User: The target is a bacterial helix-turn-helix transcriptional regulator, and the binder is a nanobody.

Target sequence: MIRLVLNQYLDKKGITRYELSKRTGIRFQIVDNYYKNKVVRYDSDLLNRMCEALNCDITDLIEYQKDETP

Starting nanobody: QVKLQESGGGLVQPGESLTLSCAVSVRLSDIFLLGWYRQAPGKQREMVASIEIDGHTIYLDSVKGRFTVSRDNTKNTVKLQMNSLKPEDTAIYYCNAGAEYDGRFYDYWGQGTQVTVSS

Modelled complex:
Amino acid sequence: MIRLVLNQYLDKKGITRYELSKRTGIRFQIVDNYYKNKVVRYDSDLLNRMCEALNCDITDLIEYQKDETP
Amino acid sequence: QVKLQESGGGLVQPGESLTLSCAVSVRLSDIFLLGWYRQAPGKQREMVASIEIDGHTIYLDSVKGRFTVSRDNTKNTVKLQMNSLKPEDTAIYYCNAGAEYDGRFYDYWGQGTQVTVSS
């Protein structure tokens, strides 16, 4: 399953959604939707801007988690 | 314009408590981030505690367990409860608010209130 882990990353780094919004220029409601995993279609430009603002790799913000059961 | 008014600072002994309060001139539902910063003489301003619009809080590591930030939407206030105060907590404490309107970000600051913990 592909899922966003932005919430875990921001909490670990002590960075607020407001601060990320301000750094990226992305509206707060959009950042909050990514944070709360309410997004179905991921915008590559928004993810790129978040990675640049956080100085991180995309693998810090999104993951593919294989099922462990056959 | 958002106006912030701090109160509750003072001089205390180590181990004592203080409650800082910040009156906000607009409804808190329009403010995405509220918080407290502090600045000691010769030091950079640092974030102490923040509370986001949905109630999520973030604290400076050195104050975790001693300080509590809270918001009261009915009184348009944000508070910082400071327990077990230490001399290193001595600083000017500033209320801060972050808002977004039409895709633009606005940061507002109070004038500050002095907290002094005797050594």
């Amino acid at each position: 399953m592909i899922r966003l882990v932005l919430n875990q990353y921001l909490d670990k780094k002590g960075i607020t959604r407001y601060e990320l919004s301000k750094r990226t220029g992305i509206r707060f409601q959009i950042v909050d939707n990514y944070y709360k995993n309410k997004v179905v279609r991921y915008d590559s430009d928004l993810l790129n801007r978040m990675c640049e603002a956080l100085n991180c790799d995309i693998t810090d913000l999104i993951e593919y988690q294989k099922d462990e059961t056959p | 314009q958002v106006k912030l008014q701090e109160s509750g600072g003072g001089l205390v002994q180590p181990g004592e408590s203080l409650t800082l309060s910040c009156a906000v001139s607009v409804r808190l539902s329009d403010i995405f981030l509220l918080g407290w910063y502090r600045q000691a003489p010769g030091k950079q301003r640092e974030m102490v505690a923040s509370i986001e619009i949905d109630g999520h809080t973030i604290y400076l590591d050195s104050v975790k367990g001693r300080f509590t930030v809270s918001r009261d939407n009915t009184k348009n206030t944000v508070k910082l409860q400071m327990n077990s105060l230490k001399p290193e907590d001595t600083a000017i404490y500033y209320c801060n608010a972050g808002a977004e309107y039409d895709g633009r970000f606005y940061d507002y600051w109070g004038q500050g209130t002095q907290v002094t913990v005797s050594s």

What does the site look like?

Model: It spans helices and loops. The target offers two aromatic rings, Y18 and F28, among basic R17, K22, R27 and K36 and acidic D11 and D32. Numbering is sequential along each chain, with no antibody scheme. No binder here has been made or tested; all structures and outcomes are predictions.

User: Does I53→Y in the nanobody's CDR2 improve binding, or is it a liability?

Model: It improves predicted binding. Isoleucine only rests against target F28. Tyrosine keeps that contact, reaches target D32, and hydrogen-bonds to both D32 and K36. A ring tipped with a hydroxyl probably suits this partly greasy, partly charged patch. This candidate becomes the parent sequence, the basis for further substitutions and comparisons.

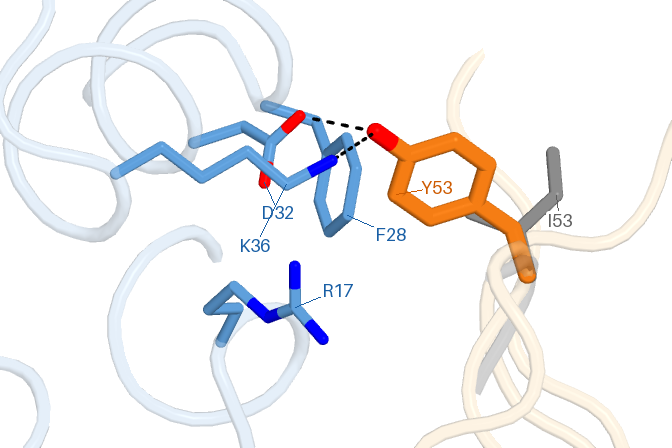
I53→Y near target R17, F28, D32 and K36, with the old side chain gray, the new one orange and target residues blue. The close-ups each come from a single predicted structure, whose polar contacts are dashed; the discussion ignores those that don't recur across predictions.

User: Classify E52→I in CDR2 as affinity-enhancing, affinity-reducing or neutral.

Model: Strongly affinity-reducing, by prediction. Glutamate lies against target T16 and R17, forming a salt bridge with R17 and a hydrogen bond to its backbone. An isoleucine side chain can make neither, which may explain the loss, though this candidate cannot be placed reliably on the target. The parent sequence keeps E52.

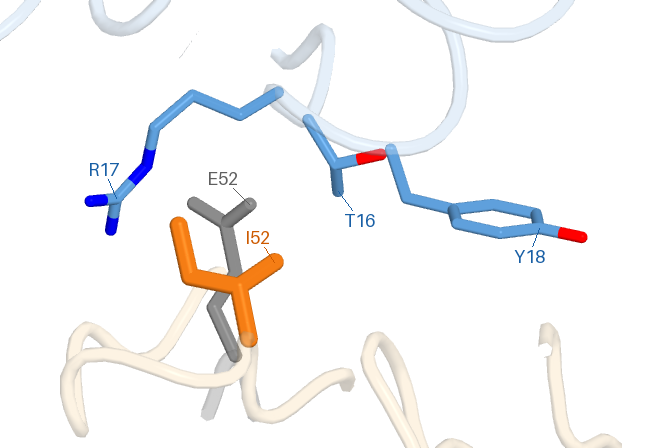
E52→I, laid onto the parent sequence's pose, near target T16, R17 and Y18.

User: Does binding survive F32→L in CDR1 intact?

Model: Yes, and it is predicted to improve. Phenylalanine touches target F28, whereas leucine touches both Y18 and F28. Binder E52 also gains a hydrogen bond to the target's Y18 backbone, and binder E100 meets target F28, so the smaller side chain may let the loops settle better. L32 joins the parent sequence.

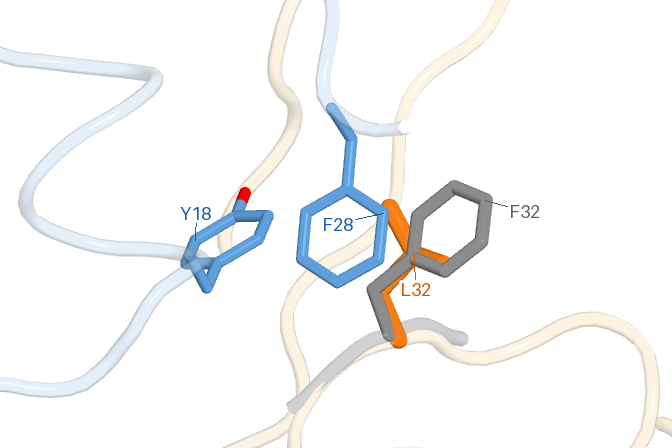
F32→L beside target Y18 and F28.

User: What happens to binding with A99→L in CDR3?

Model: It is expected to stay put. Either residue hydrogen-bonds to target Y18 through its own backbone, which needs no particular side chain. Binder E100 loses its packing against target F28. The parent sequence is unchanged.

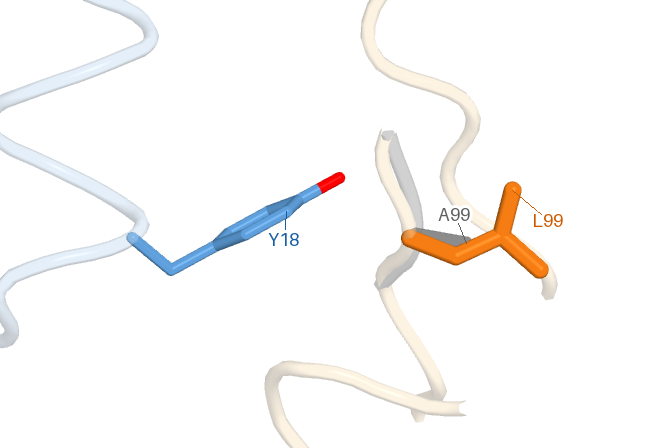
A99→L beside target Y18.

User: Is a candidate combining L32→N, L33→T, H56→N and A99→L expected to keep, gain or lose binding?

Model: It is expected to gain binding. In CDR1, N32 still touches target Y18 and F28, while T33 keeps target Y18 but leaves T16. In CDR2, N56 hydrogen-bonds to target D11 and Y35, as histidine does. Binder L99 only grazes target Y18, without the backbone hydrogen bond.

Elsewhere, binder E100 gains a salt bridge with target R27, and binder F105 reaches target G25. Binder E52, however, loses its bond to the target's Y18 backbone and nears the like-charged D11. No single substitution can take the credit, and all four enter the parent sequence.

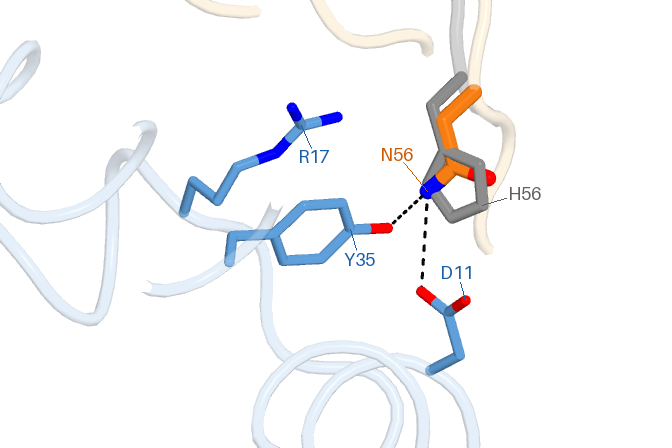
H56→N near target D11, R17 and Y35.

User: What's the binding verdict on T33→Y?

Model: Unfavorable: weaker predicted binding. Tyrosine keeps threonine's contact with target Y18 and adds T16, but binder E52 stops packing against target R17. The large ring may disturb that neighboring interaction. T33 stays.

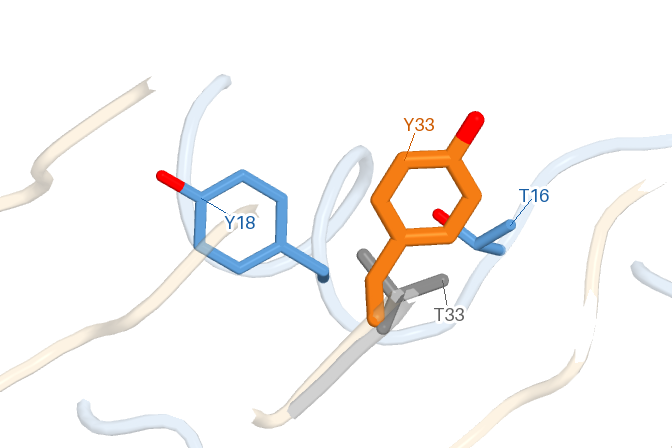
T33→Y beside target T16 and Y18.

User: Does Y101→F in CDR3 improve binding, or is it a liability?

Model: Neither; it is predicted to be neutral. Neither ring makes lasting contact with the target, so the hydroxyl apparently adds little. The parent sequence keeps Y101.

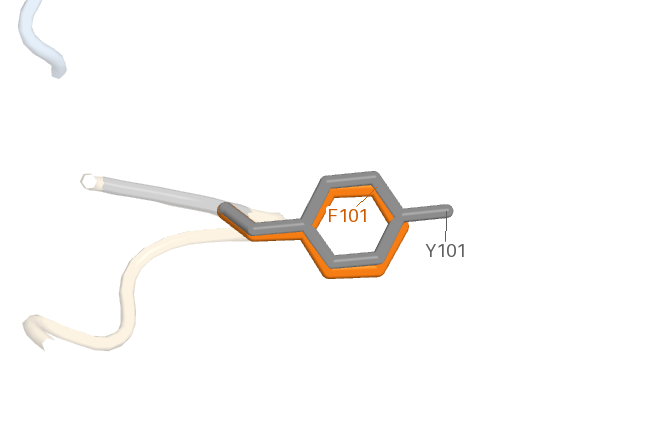
Y101→F, with no target residue close enough to draw.

User: How would you classify the effect of F105→L in CDR3?

Model: Affinity-reducing, as modelled. Phenylalanine spreads across target Y18, S21, K22 and G25. Leucine misses G25, and binder E100 loses its packing against target R27. New contacts from binder M47, E52 and L99 apparently cannot make up for the broad ring. F105 stays.

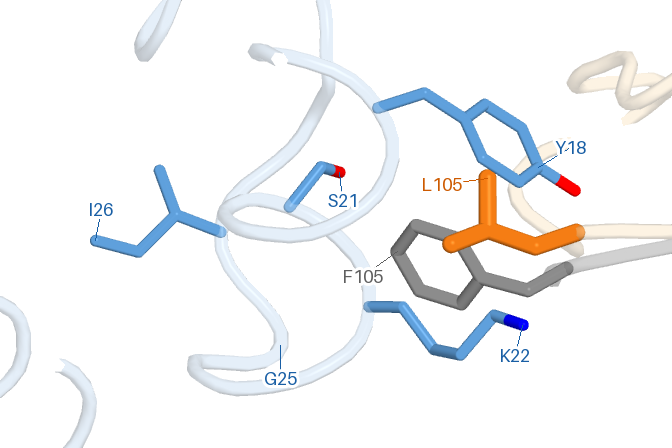
F105→L near target Y18, S21, K22 and G25.

User: Does binding survive N56→K intact?

Model: Yes, it is predicted to remain intact. Asparagine's hydrogen bonds to target D11 and Y35 give way to a salt bridge with D11, plausibly an even trade. The parent sequence keeps N56.

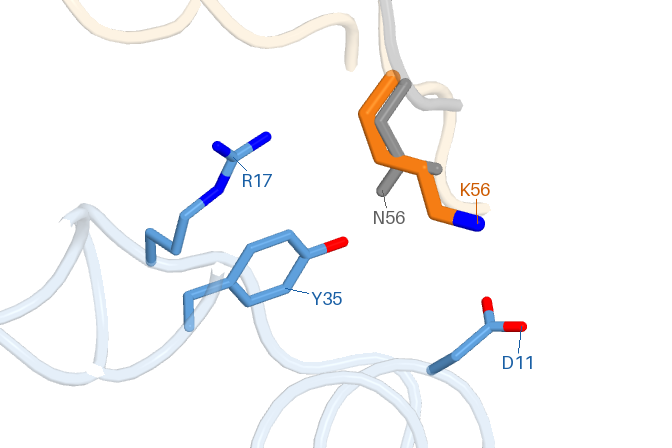
N56→K near target D11, R17 and Y35.

User: What happens to binding with F105→I?

Model: It is predicted to go down. Isoleucine holds target Y18 and K22 but loses S21 and G25, and binder N32 comes away from target Y18. As with leucine, hydrophobicity alone seems a poor replacement for a flat ring's reach. F105 stays.

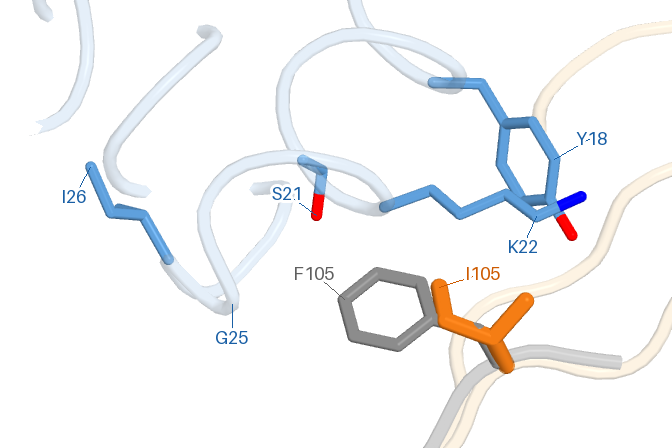
F105→I near target Y18, S21, K22 and G25.

User: Should L99→Y keep, gain or lose binding?

Model: It is expected to keep it. Both residues merely brush target Y18, suggesting that this side chain does little at the interface. The parent sequence retains L99.

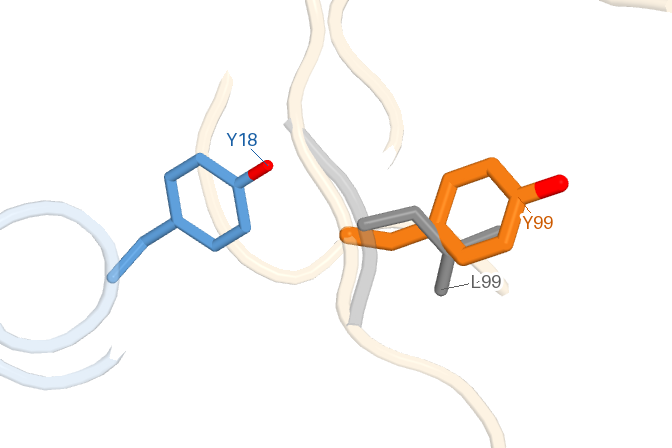
L99→Y beside target Y18.

User: What's the verdict on Y53→Q, N56→Y, L99→I and Y106→R together?

Model: Very unfavorable: much weaker predicted binding. Binder Q53 scarcely reaches target F28 and lacks tyrosine's hydrogen bonds to D32 and K36. Binder Y56 contacts and hydrogen-bonds to target D11 but loses Y35. In CDR3, I99 gains a backbone hydrogen bond to target Y18, and R106 preserves one. Losing binder Y53 is a plausible cause, though this candidate does not isolate it. None is carried forward.

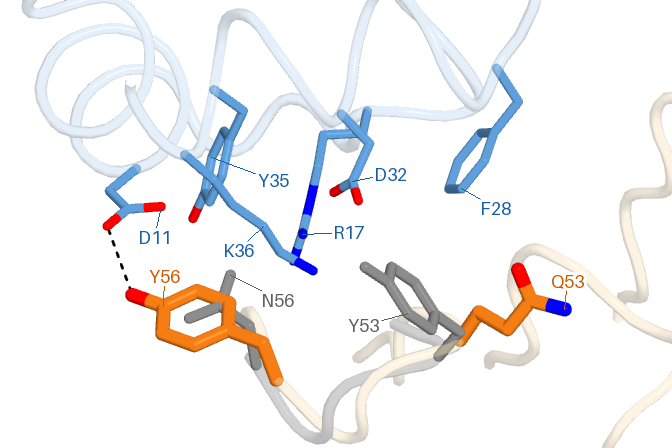
N56→Y and Y53→Q near target D11, F28, D32, Y35 and K36.

User: Does combining T33→S, E100→D, G103→R and F105→H improve binding, or is it a liability?

Model: It's a predicted liability. The shorter binder D100 keeps target F28 but loses R27, salt bridge included. Binder H105 adds a hydrogen bond to target S21 but misses G25. Binder S33 still touches target Y18, though binder N32 no longer does, and CDR3 position 103 only skims target R27 either way. The blame cannot be apportioned, and the parent sequence stands.

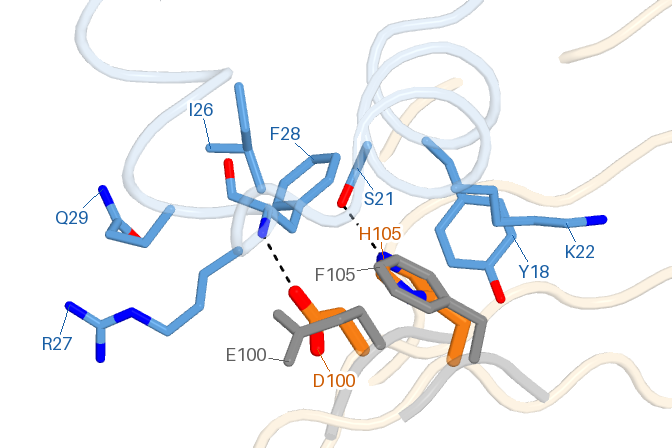
F105→H and E100→D near target Y18, S21, K22, R27 and F28.

User: Classify the candidate with T33→L, Y53→I, N56→H and F105→L.

Model: Affinity-reducing, by prediction. Binder L33 adds target T16, and binder H56 preserves the bonds to target D11 and Y35. But binder I53 gives up target D32 and K36, and binder L105 gives up target G25. Both residues also fare worse in single comparisons, so both probably contribute. The parent sequence is unchanged.

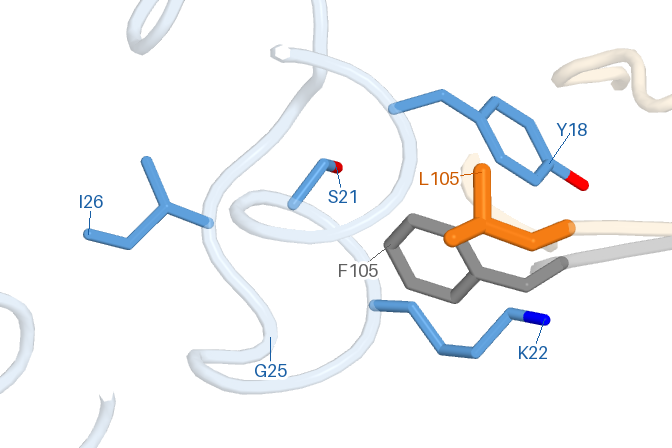
F105→L near target Y18, S21, K22 and G25.

User: Does binding survive N56→F, G98→E, D102→N and D107→E intact?

Model: No, it is predicted to weaken. Binder F56 leans on target D11 but cannot make asparagine's hydrogen bonds. In CDR3, E107 keeps the salt bridge with target K22 and still touches Y18, but loses its hydrogen bond there. Binder E98 meets target Y18 more fully than glycine does, while binder T33 loses it. Binder position 102 remains at the fringe of target R27. The missing hydrogen bonds may be responsible. All four substitutions are dropped.

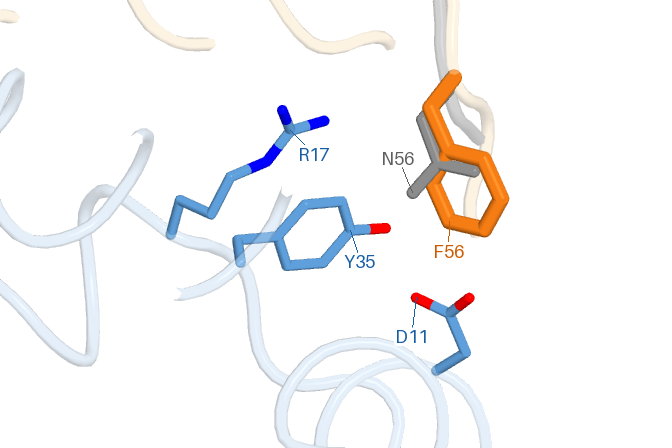
N56→F near target D11, R17 and Y35.

User: What happens to binding with E100→L?

Model: It is expected to stay put. Glutamate's salt bridge with target R27 and hydrogen bond to the F28 backbone disappear, while leucine nestles against target Y18 and F28. Nonpolar contact, along with small shifts elsewhere, may compensate. The parent sequence keeps E100.

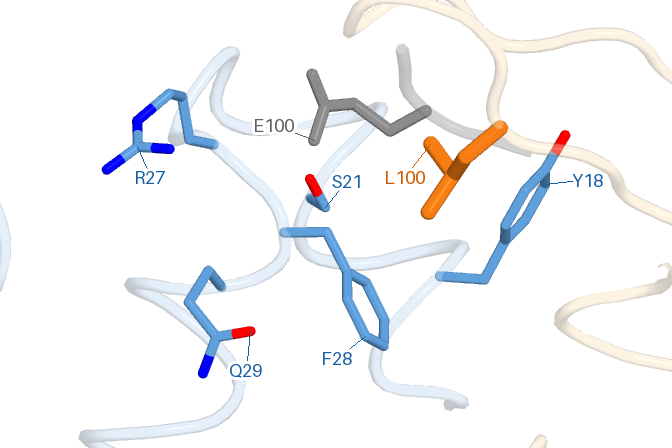
E100→L near target Y18, R27 and F28.

User: Is N32→V expected to keep, gain or lose binding?

Model: It is expected to lose binding, by a large margin. Valine touches target Y18 and F28 just as asparagine does, so those contacts do not explain the drop. Binder N56 loses its hydrogen bond to target D11, and binder E100 its packing against target R27. Valine's branching next to the backbone might reshape CDR1, but that is conjecture. N32 stays.

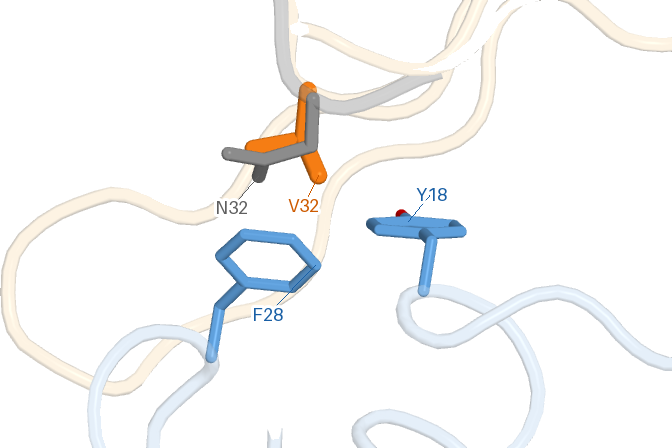
N32→V beside target Y18 and F28.

User: Which candidate is best overall?

Model: The one carrying F32→N, L33→T, I53→Y, H56→N and A99→L relative to the start. Its predicted binding is far better than the starting nanobody's, and its interface is modelled with confidence.

Final sequence: QVKLQESGGGLVQPGESLTLSCAVSVRLSDINTLGWYRQAPGKQREMVASIEYDGNTIYLDSVKGRFTVSRDNTKNTVKLQMNSLKPEDTAIYYCNAGLEYDGRFYDYWGQGTQVTVSS

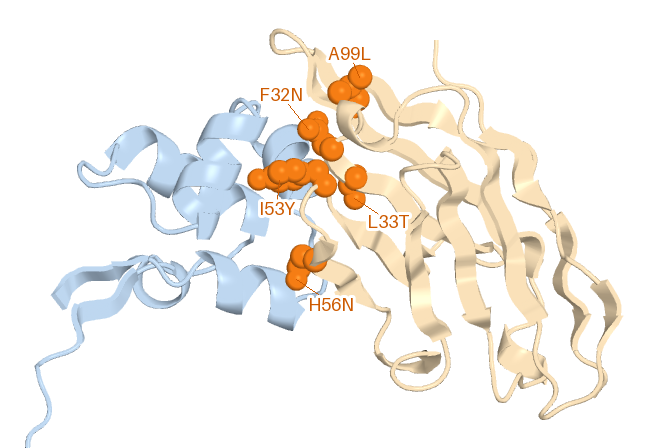
The whole final complex, with the target pale blue, the binder pale orange and side chains that differ from the start as orange spheres.

User: What does this target want from a binder?

Model: The predictions favor three side chains most clearly: glutamate at 52 to pair with target R17, tyrosine at 53 to cover target F28 while bonding to D32 and K36, and phenylalanine at 105 to span target Y18, S21, K22 and G25. Around them, binder D54 pairs with target R17 and K36, and binder D107 with target K22, though neither is varied alone.

In CDR1, they favor the compact N32 and T33, which arrive as part of a group. At binder position 56, a polar partner for target D11 appears suitable, whether asparagine or lysine. Binder positions 99 and 101 tolerate the single substitutions tried, and 100 accepts leucine.

They disfavor valine at 32, tyrosine at 33, isoleucine at 52, and leucine or isoleucine in place of the ring at 105.